Engineer: The target is a fibronectin type-III domain of human neuronal cell adhesion molecule. The site consists mostly of loops, with a few strand residues.

The target sequence is APSSLKIVNPTLDSLTLEWDPPSHPNGILTEYTLKYQPINSTHELGPLVDLKIPANKTRWTLKNLNFSTRYKFYFYAQTSAGSGSQITEEAVTTVDEA

The starting antibody Fv is VH: EVQLVQSGAEVKKPGESLKISCKASGYSFTYNFIGWVRQMPGKGLEWMGIISPFNSGSRYSPSFQGQVTISADKSISTAYLQWSSLKASDTAMYYCARKIVGKPGYDYWGQGTLVTVSS VL: DIQMTQSPSSLSASVGDRVTITCQASQDIDDDLNWYQQKPGKAPKLLIYDADKLQTGVPSRFSGSGSGTDFTLTISSLQPEDIATYYCQQEYLSTPITFGQGTKVEIK

Predicted complex (target, then binder):
């Protein structure tokens, strides 16, 4: 599994994720899987988005996100031997100060 | 099939109020944006603003902040553009357009609503 | 606000010609640049997103290139149905969306 997952530089329409690659990968790292979904104030989960990130990345910016919205993230590494352990995190896009 | 159907053409006088609509079908209205774009006669496209039906939040172009109100009604999958007091300079074609959360661009557009404001 | 400047404002070309339209941003916008086609009397249609990615259903004669401040839309072989006005549009992070002023393409 990646050893950490942090959210940096939130804006009104983007969230940037940073992580450290797995310290002891089982097999050759091939990619990462990132899933995310919005959460409303009553903790209902919206539609899940599933995307793949190249193995050589340790940072990724999600763009075109809903503003003032909490997202839940599910993140794990893929190797030649299968999927690693999952990390979960939450972050909030900022408000529009118009 | 995805559709955005706008309300019909309007002929108004300066000072009158107006609310035009954009009814969405064929996709999840609640979880995706609707934007509004103005096109004055013979002119280019101007982004007016965007609304998130999910949290009812809206964001406006600085040029349109305080000039119009963008709103949405999730229960009938409809977005609105509204003026409290029209001016002759509001004469234009107005488009609504869908933007999918997480994806770039406005991928489906309404047919447009022509608003004519003349004394 | 990020200003988008298109060149040329209009052009006339023959069927089969290669047509190139440029768009310049007033600051670096990475690849957050989209292209739209608006045929006379119709709503705009998304052609290209993220500078160089072709929207589904758009003919392969359309292509986009560029990053940073300078972007290009190319029609490799102009067809009669390509008579339209073309707009670039930026959506750089957290900035208000802006369009270029448009480029009108006509057939000679």

Analyst: All structures and binding effects here are computed, not measured in a laboratory. H: and L: mark the antibody's heavy and light chains, each numbered sequentially, and target residues have no prefix.

Engineer: What do H:Val101Ala in CDR-H3 and L:Ile97Trp in CDR-L3 do?

Analyst: Together they are predicted to be strongly deleterious. In the starting design, H:Val101 rests against Leu65, while L:Ile97 has no consistent partner. The variant cannot be placed reliably on the target, so contacts cannot show which swap is responsible.

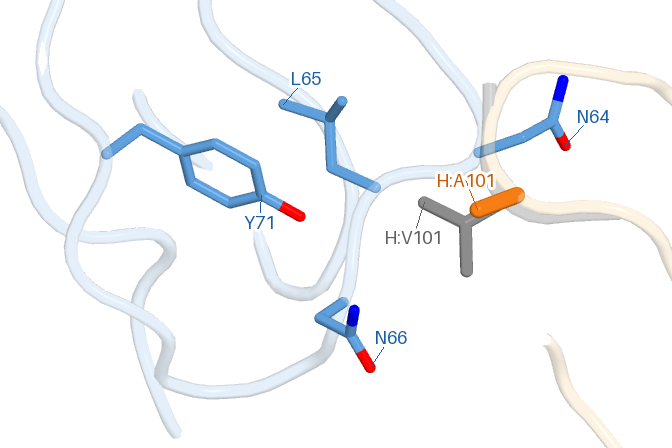
H:Val101Ala near Asn64, Leu65 and Asn66, with the old side chain gray, the new one orange and target residues blue. The close-ups each come from a single predicted structure, whose polar contacts are dashed; the text follows the consensus of the predictions, so the two can differ.

Engineer: How about H:Tyr31Leu in CDR-H1 with H:Gly57Glu in CDR-H2?

Analyst: This is a poorer predicted binder than the start. H:Tyr31 lies across Gly46 and Pro47, whereas leucine reaches only Pro47, and the glutamate just grazes Phe67 and Ser68. A broad ring may cover that loop better.

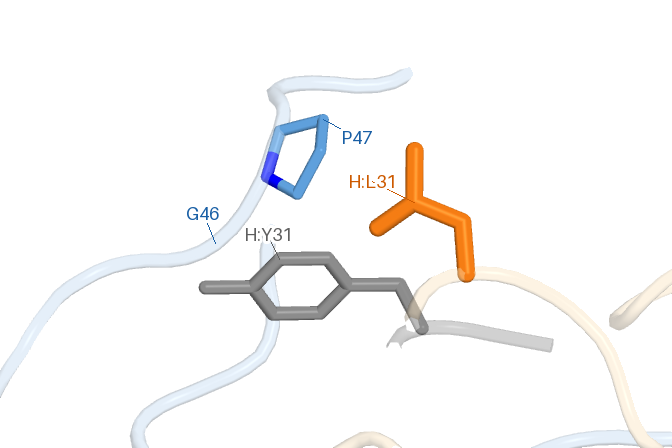
H:Tyr31Leu beside Gly46 and Pro47.

Engineer: And H:Val101Asp with L:Asp32Trp in CDR-L1?

Analyst: They are expected to hurt badly. One puts a charge where valine meets the nonpolar Leu65, and the other removes a salt bridge to Lys63. Either could be costly, but no dependable complex emerges to show it.

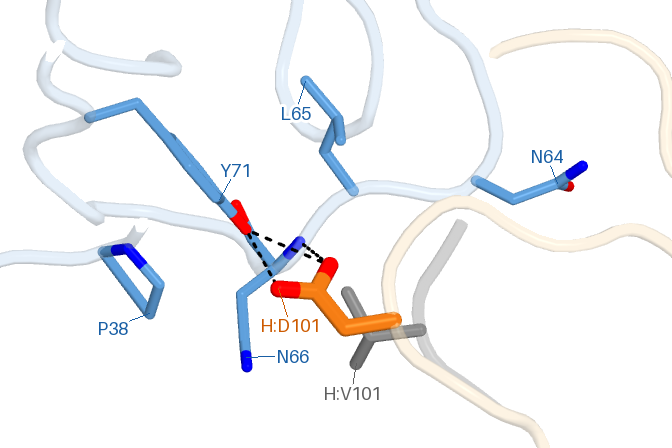
H:Val101Asp near Asn64, Leu65 and Asn66.

Engineer: What about H:Ser52Tyr and H:Arg59Leu, both in CDR-H2?

Analyst: They are predicted to impair binding severely. H:Ser52 hydrogen-bonds to Asn66 and sits against Phe67, while H:Arg59 touches Leu12, Phe67 and Asp96. The new arrangement is uncertain, though tyrosine may be too bulky for the serine's space.

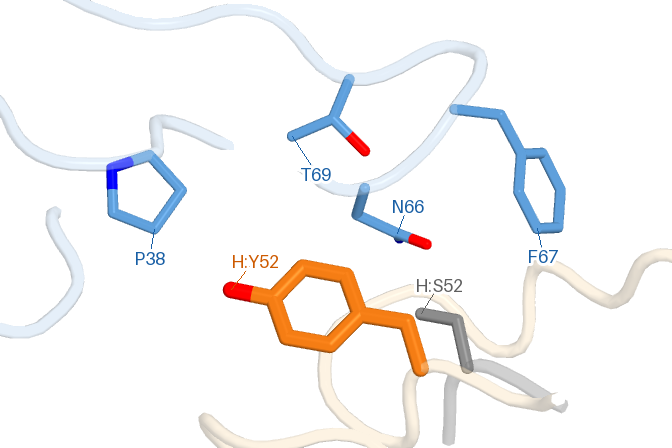
H:Ser52Tyr near Asn66, Phe67 and Thr69.

Engineer: What happens with L:Asp31Phe in CDR-L1 and L:Leu93Asp in CDR-L3?

Analyst: The pair is predicted to be neutral, so the start remains the best design so far. L:Leu93 leans on Lys63 and L:Asp31 brushes it. Neither replacement keeps a contact, suggesting that these ones contribute little.

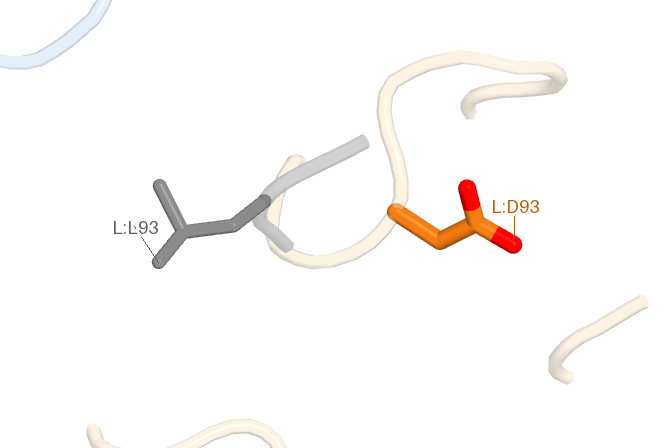
L:Leu93Asp, with the old binder overlaid on the new pose and no target residue close enough to draw.

Engineer: And H:Tyr31Arg, H:Gly57Arg and L:Asp31Leu together?

Analyst: They are expected to hurt. H:Arg57 reaches Ser68, but H:Arg31 keeps Pro47 without Gly46, as leucine does there. L:Leu31 finds no partner, and L:Ser94 loses its backbone hydrogen bond to Asp13.

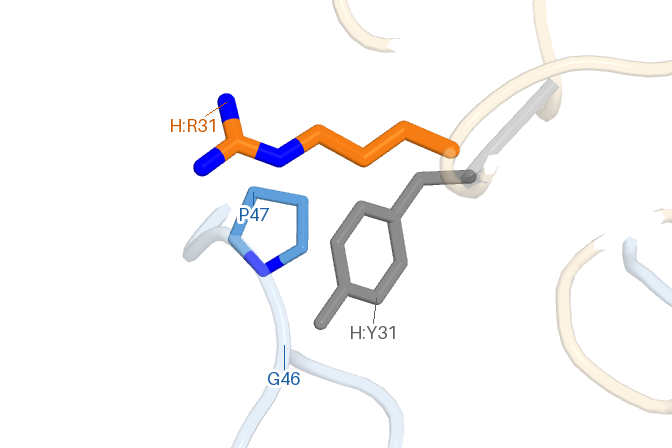
H:Tyr31Arg beside Gly46 and Pro47.

Engineer: What about H:Ser52Asp, H:Gly57Ile and H:Val101Ala?

Analyst: This variant is predicted to improve binding and becomes the best design so far. H:Asp52 keeps the hydrogen bond to Asn66 and adds one to the Phe67 backbone, a natural role for a carboxylate. H:Ile57 lays a nonpolar side chain against Phe67, which glycine hardly reaches. These gains plausibly outweigh the losses: H:Ala101 gives up Leu65, and L:Ser94 stops hydrogen-bonding to Asp13. All three swaps carry forward.

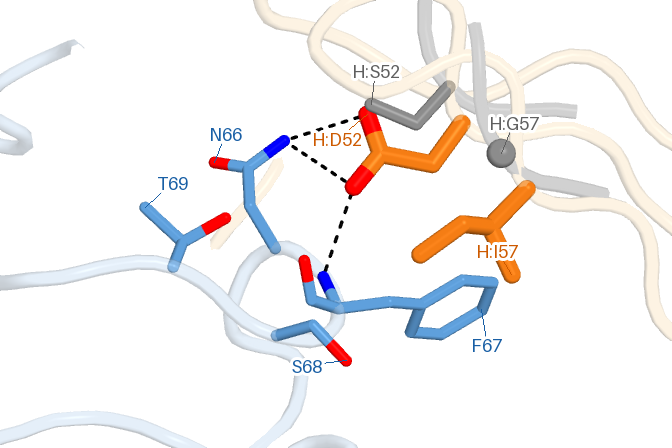
H:Ser52Asp and H:Gly57Ile with Asn66, Phe67, Ser68 and Thr69.

Engineer: From there, what do H:Phe54Gly in CDR-H2 and H:Lys99Arg in CDR-H3 do?

Analyst: They are predicted to be deleterious. Glycine abandons the ring's contacts with Pro38, Ile39, Asn40 and Thr69. Arginine preserves the lysine's hydrogen bond to Asn64, so the missing ring is the likelier cause.

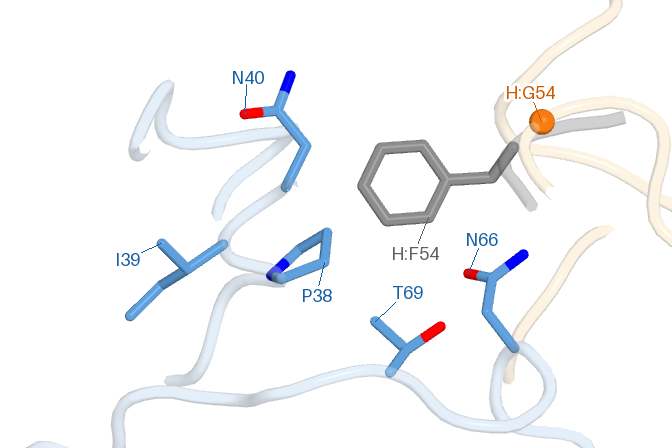
H:Phe54Gly near Pro38, Ile39, Asn40 and Thr69.

Engineer: And H:Asp52Ala with H:Gly102Ala in CDR-H3?

Analyst: That is a much poorer predicted binder. H:Ala52 loses the hydrogen bonds to Asn66 and Phe67, whereas H:Ala102 retains the glycine's backbone bond to Asn64. This points toward the lost aspartate, without isolating it.

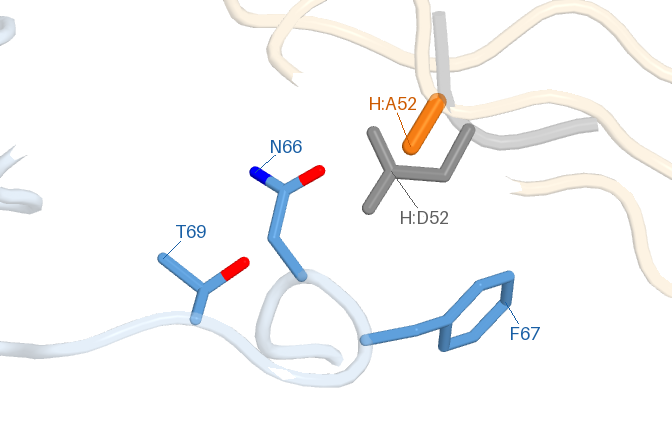
H:Asp52Ala near Asn66, Phe67 and Thr69.

Engineer: How do H:Asp52Met, H:Arg59Gly and L:Leu93Met fare?

Analyst: They are expected to hurt greatly. Methionine cannot reproduce the hydrogen bonding of H:Asp52, and glycine removes an arginine that here touches Leu12 and Phe67 and pairs with Glu97. Without a trustworthy complex, it is unclear whether L:Met93 still meets Lys63.

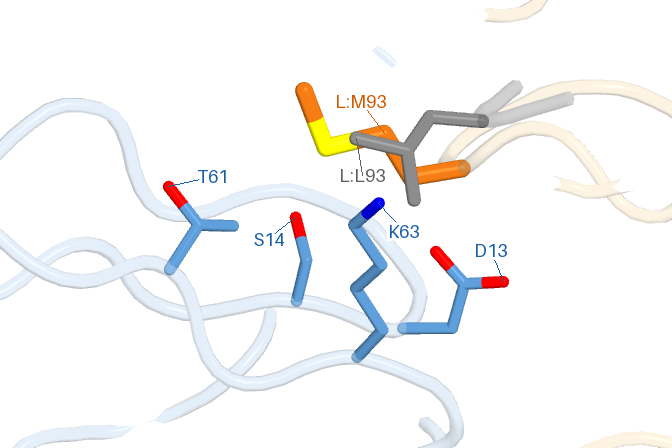
L:Leu93Met near Asp13, Thr61 and Lys63.

Engineer: What of H:Gly102Arg with L:Glu91Tyr in CDR-L3?

Analyst: They are predicted to be strongly deleterious. H:Gly102 bonds to the Asn64 backbone, and L:Glu91 skims the same residue. Two large replacements might crowd this spot, but their placement is unresolved.

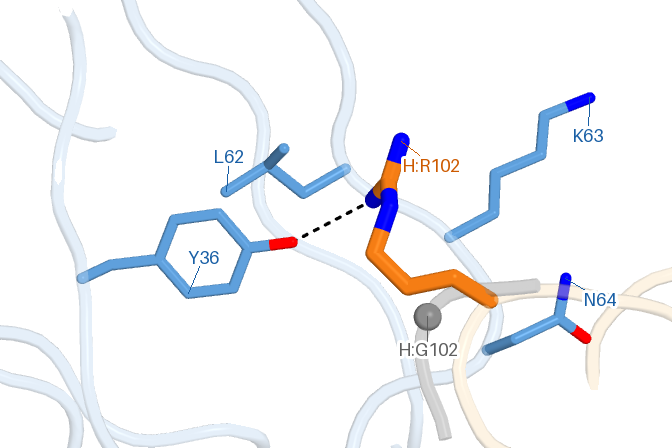
H:Gly102Arg near Tyr36, Lys63 and Asn64.

Engineer: And H:Ala101Val with L:Leu93Asp?

Analyst: The pair is predicted to be beneficial, and both swaps join the best design so far. The restored valine presses against Asn66, which alanine only grazes. L:Asp93 gives up Lys63, and H:Phe54 slips off Thr69. Since L:Leu93Asp also belongs to the neutral pair, the valine's fuller fit is the more plausible source of the gain.

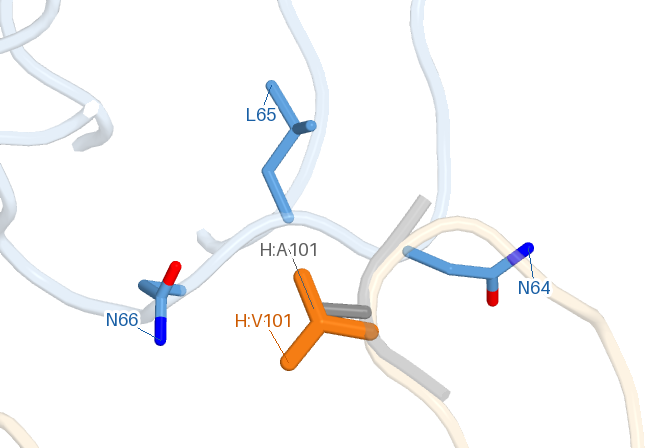
H:Ala101Val beside Asn64, Leu65 and Asn66.

Engineer: What about H:Pro53Leu in CDR-H2 with L:Ile97Trp?

Analyst: They are expected to help, and both carry forward. Unlike isoleucine, the large tryptophan reaches Asp13 and Phe67. Neither residue at H:53 has a lasting target contact, but removing proline may let the loop settle differently: neighboring H:Phe54 gains Asn66 and regains Thr69. The H:Tyr31 backbone also bonds to Asn66, while H:Val101 leaves it. L:Ile97Trp appears in the strongly deleterious first variant too, so its value may depend on its surroundings.

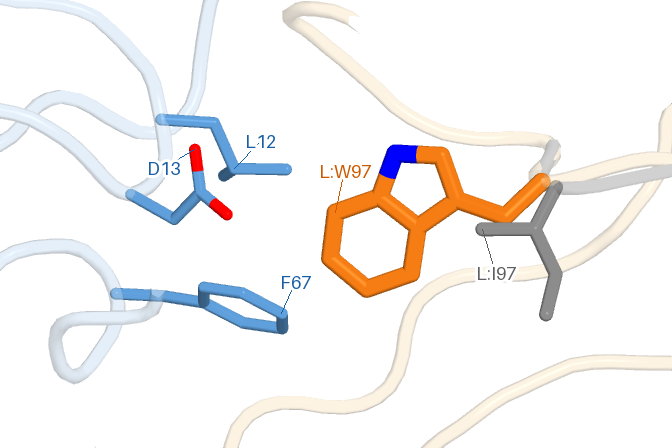
L:Ile97Trp with Leu12, Asp13 and Phe67.

Engineer: On that design, what do H:Phe33Tyr in CDR-H1 and L:Thr95Ala in CDR-L3 do?

Analyst: They are predicted to impair binding sharply. H:Phe33 contacts Asn66 and Phe67. Tyrosine keeps Phe67 and trades Asn66 for hydrogen bonds to the Asn64 and Leu65 backbones, while L:Ala95 loses only a faint touch on Leu12. The contacts do not readily explain so large a drop.

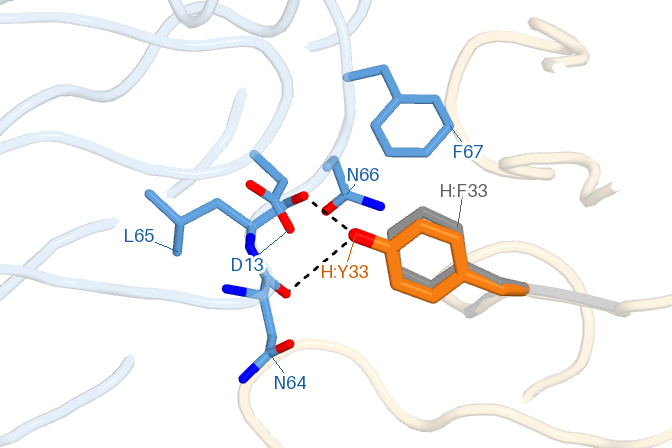
H:Phe33Tyr near Asn64, Leu65, Asn66 and Phe67.

Engineer: And H:Tyr31Leu, H:Phe54Ser and H:Gly102Arg?

Analyst: This is a poorer predicted binder. Serine hydrogen-bonds to Asn66 but forfeits the ring's spread over Pro38 to Asn40, Glu44 to Gly46, and Thr69. H:Leu31 loses Gly46 and Pro47. H:Arg102 keeps the backbone bond and adds Tyr36 and Val49, apparently too little to compensate.

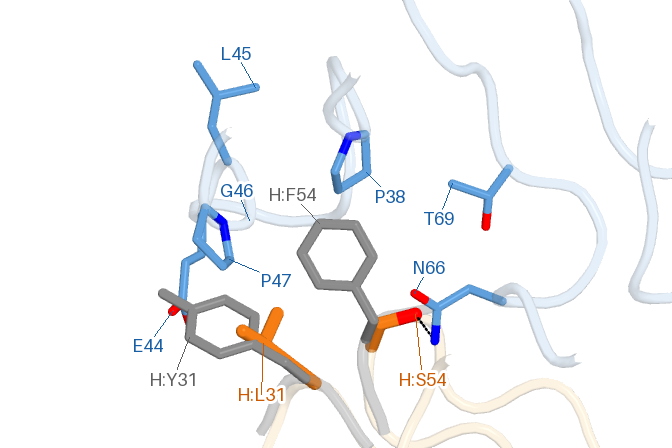
H:Phe54Ser and H:Tyr31Leu near Pro38, Gly46, Pro47 and Asn66.

Engineer: How about H:Phe54Ile with H:Lys99Thr?

Analyst: They are expected to hurt. Threonine still bonds to Asn64, but isoleucine holds only Pro38, Leu45 and Asn66 from the ring's patch. As in the serine variant, H:Asn55 loses its bonds to the Ser41 and Ser68 backbones. Being nonpolar seems insufficient at H:54 without the ring's breadth.

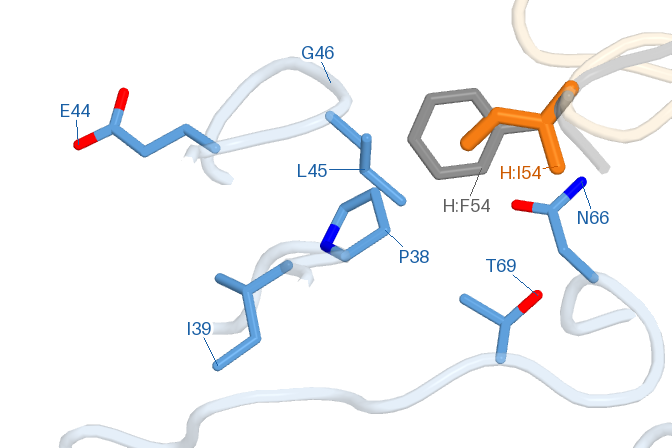
H:Phe54Ile near Pro38, Leu45, Asn66 and Thr69.

Engineer: What about H:Lys99Arg, H:Gly102His and H:Pro104Lys, all in CDR-H3?

Analyst: They are predicted to be strongly deleterious. H:Arg99 leaves Asn64 for a salt bridge with Asp13, and H:Lys104 moves against Asn64, which proline only skims. H:His102 keeps the backbone bond and gains Tyr36, but H:Val101 loses Leu65. The added bulk may disturb the loop's fit despite the new contacts.

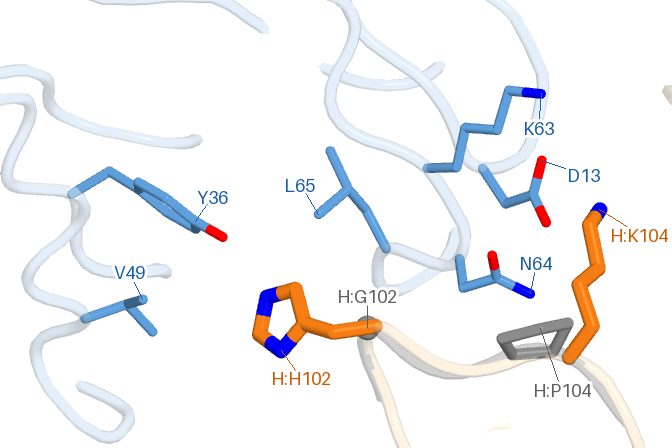
H:Gly102His and H:Pro104Lys near Tyr36, Asn64 and Leu65.

Engineer: Which design is best overall?

Analyst: The one carrying H:Ser52Asp, H:Pro53Leu, H:Gly57Ile, L:Leu93Asp and L:Ile97Trp, with H:Val101 restored. It is a far better predicted binder than the start, and its interface is modelled with confidence.

Its sequence is VH: EVQLVQSGAEVKKPGESLKISCKASGYSFTYNFIGWVRQMPGKGLEWMGIIDLFNSISRYSPSFQGQVTISADKSISTAYLQWSSLKASDTAMYYCARKIVGKPGYDYWGQGTLVTVSS VL: DIQMTQSPSSLSASVGDRVTITCQASQDIDDDLNWYQQKPGKAPKLLIYDADKLQTGVPSRFSGSGSGTDFTLTISSLQPEDIATYYCQQEYDSTPWTFGQGTKVEIK

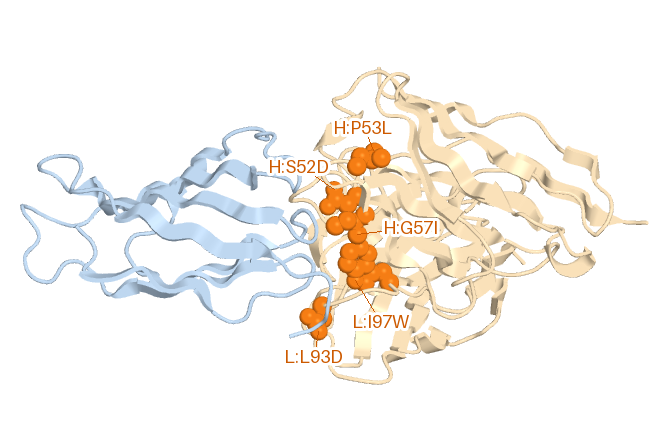
The whole final complex, with the target pale blue, the binder pale orange and side chains that differ from the start as orange spheres.

Engineer: So what does this target want from a binder?

Analyst: The predictions favor a close grip on the loop from Asn64 to Phe67. That means nonpolar side chains around Phe67, from H:Phe33, H:Ile50, H:Ile57 and L:Trp97, and a compact hydrogen-bond acceptor, H:Asp52, for Asn66 and the adjacent backbone. H:Lys99 and the H:Gly102 backbone hold Asn64, while H:Val101 covers Leu65. Around this core, they favor aromatic rings at H:54 and H:31, over Pro38 and Pro47 respectively, acidic L:Asp31 and L:Asp32 by Lys63, and the long H:Arg59 beside Leu12.

They disfavor removing those rings, putting a nonpolar or bulky residue at H:52, enlarging H:Gly102 and possibly adding a hydroxyl to H:Phe33. Because every variant combines swaps, each preference for a single position remains an inference.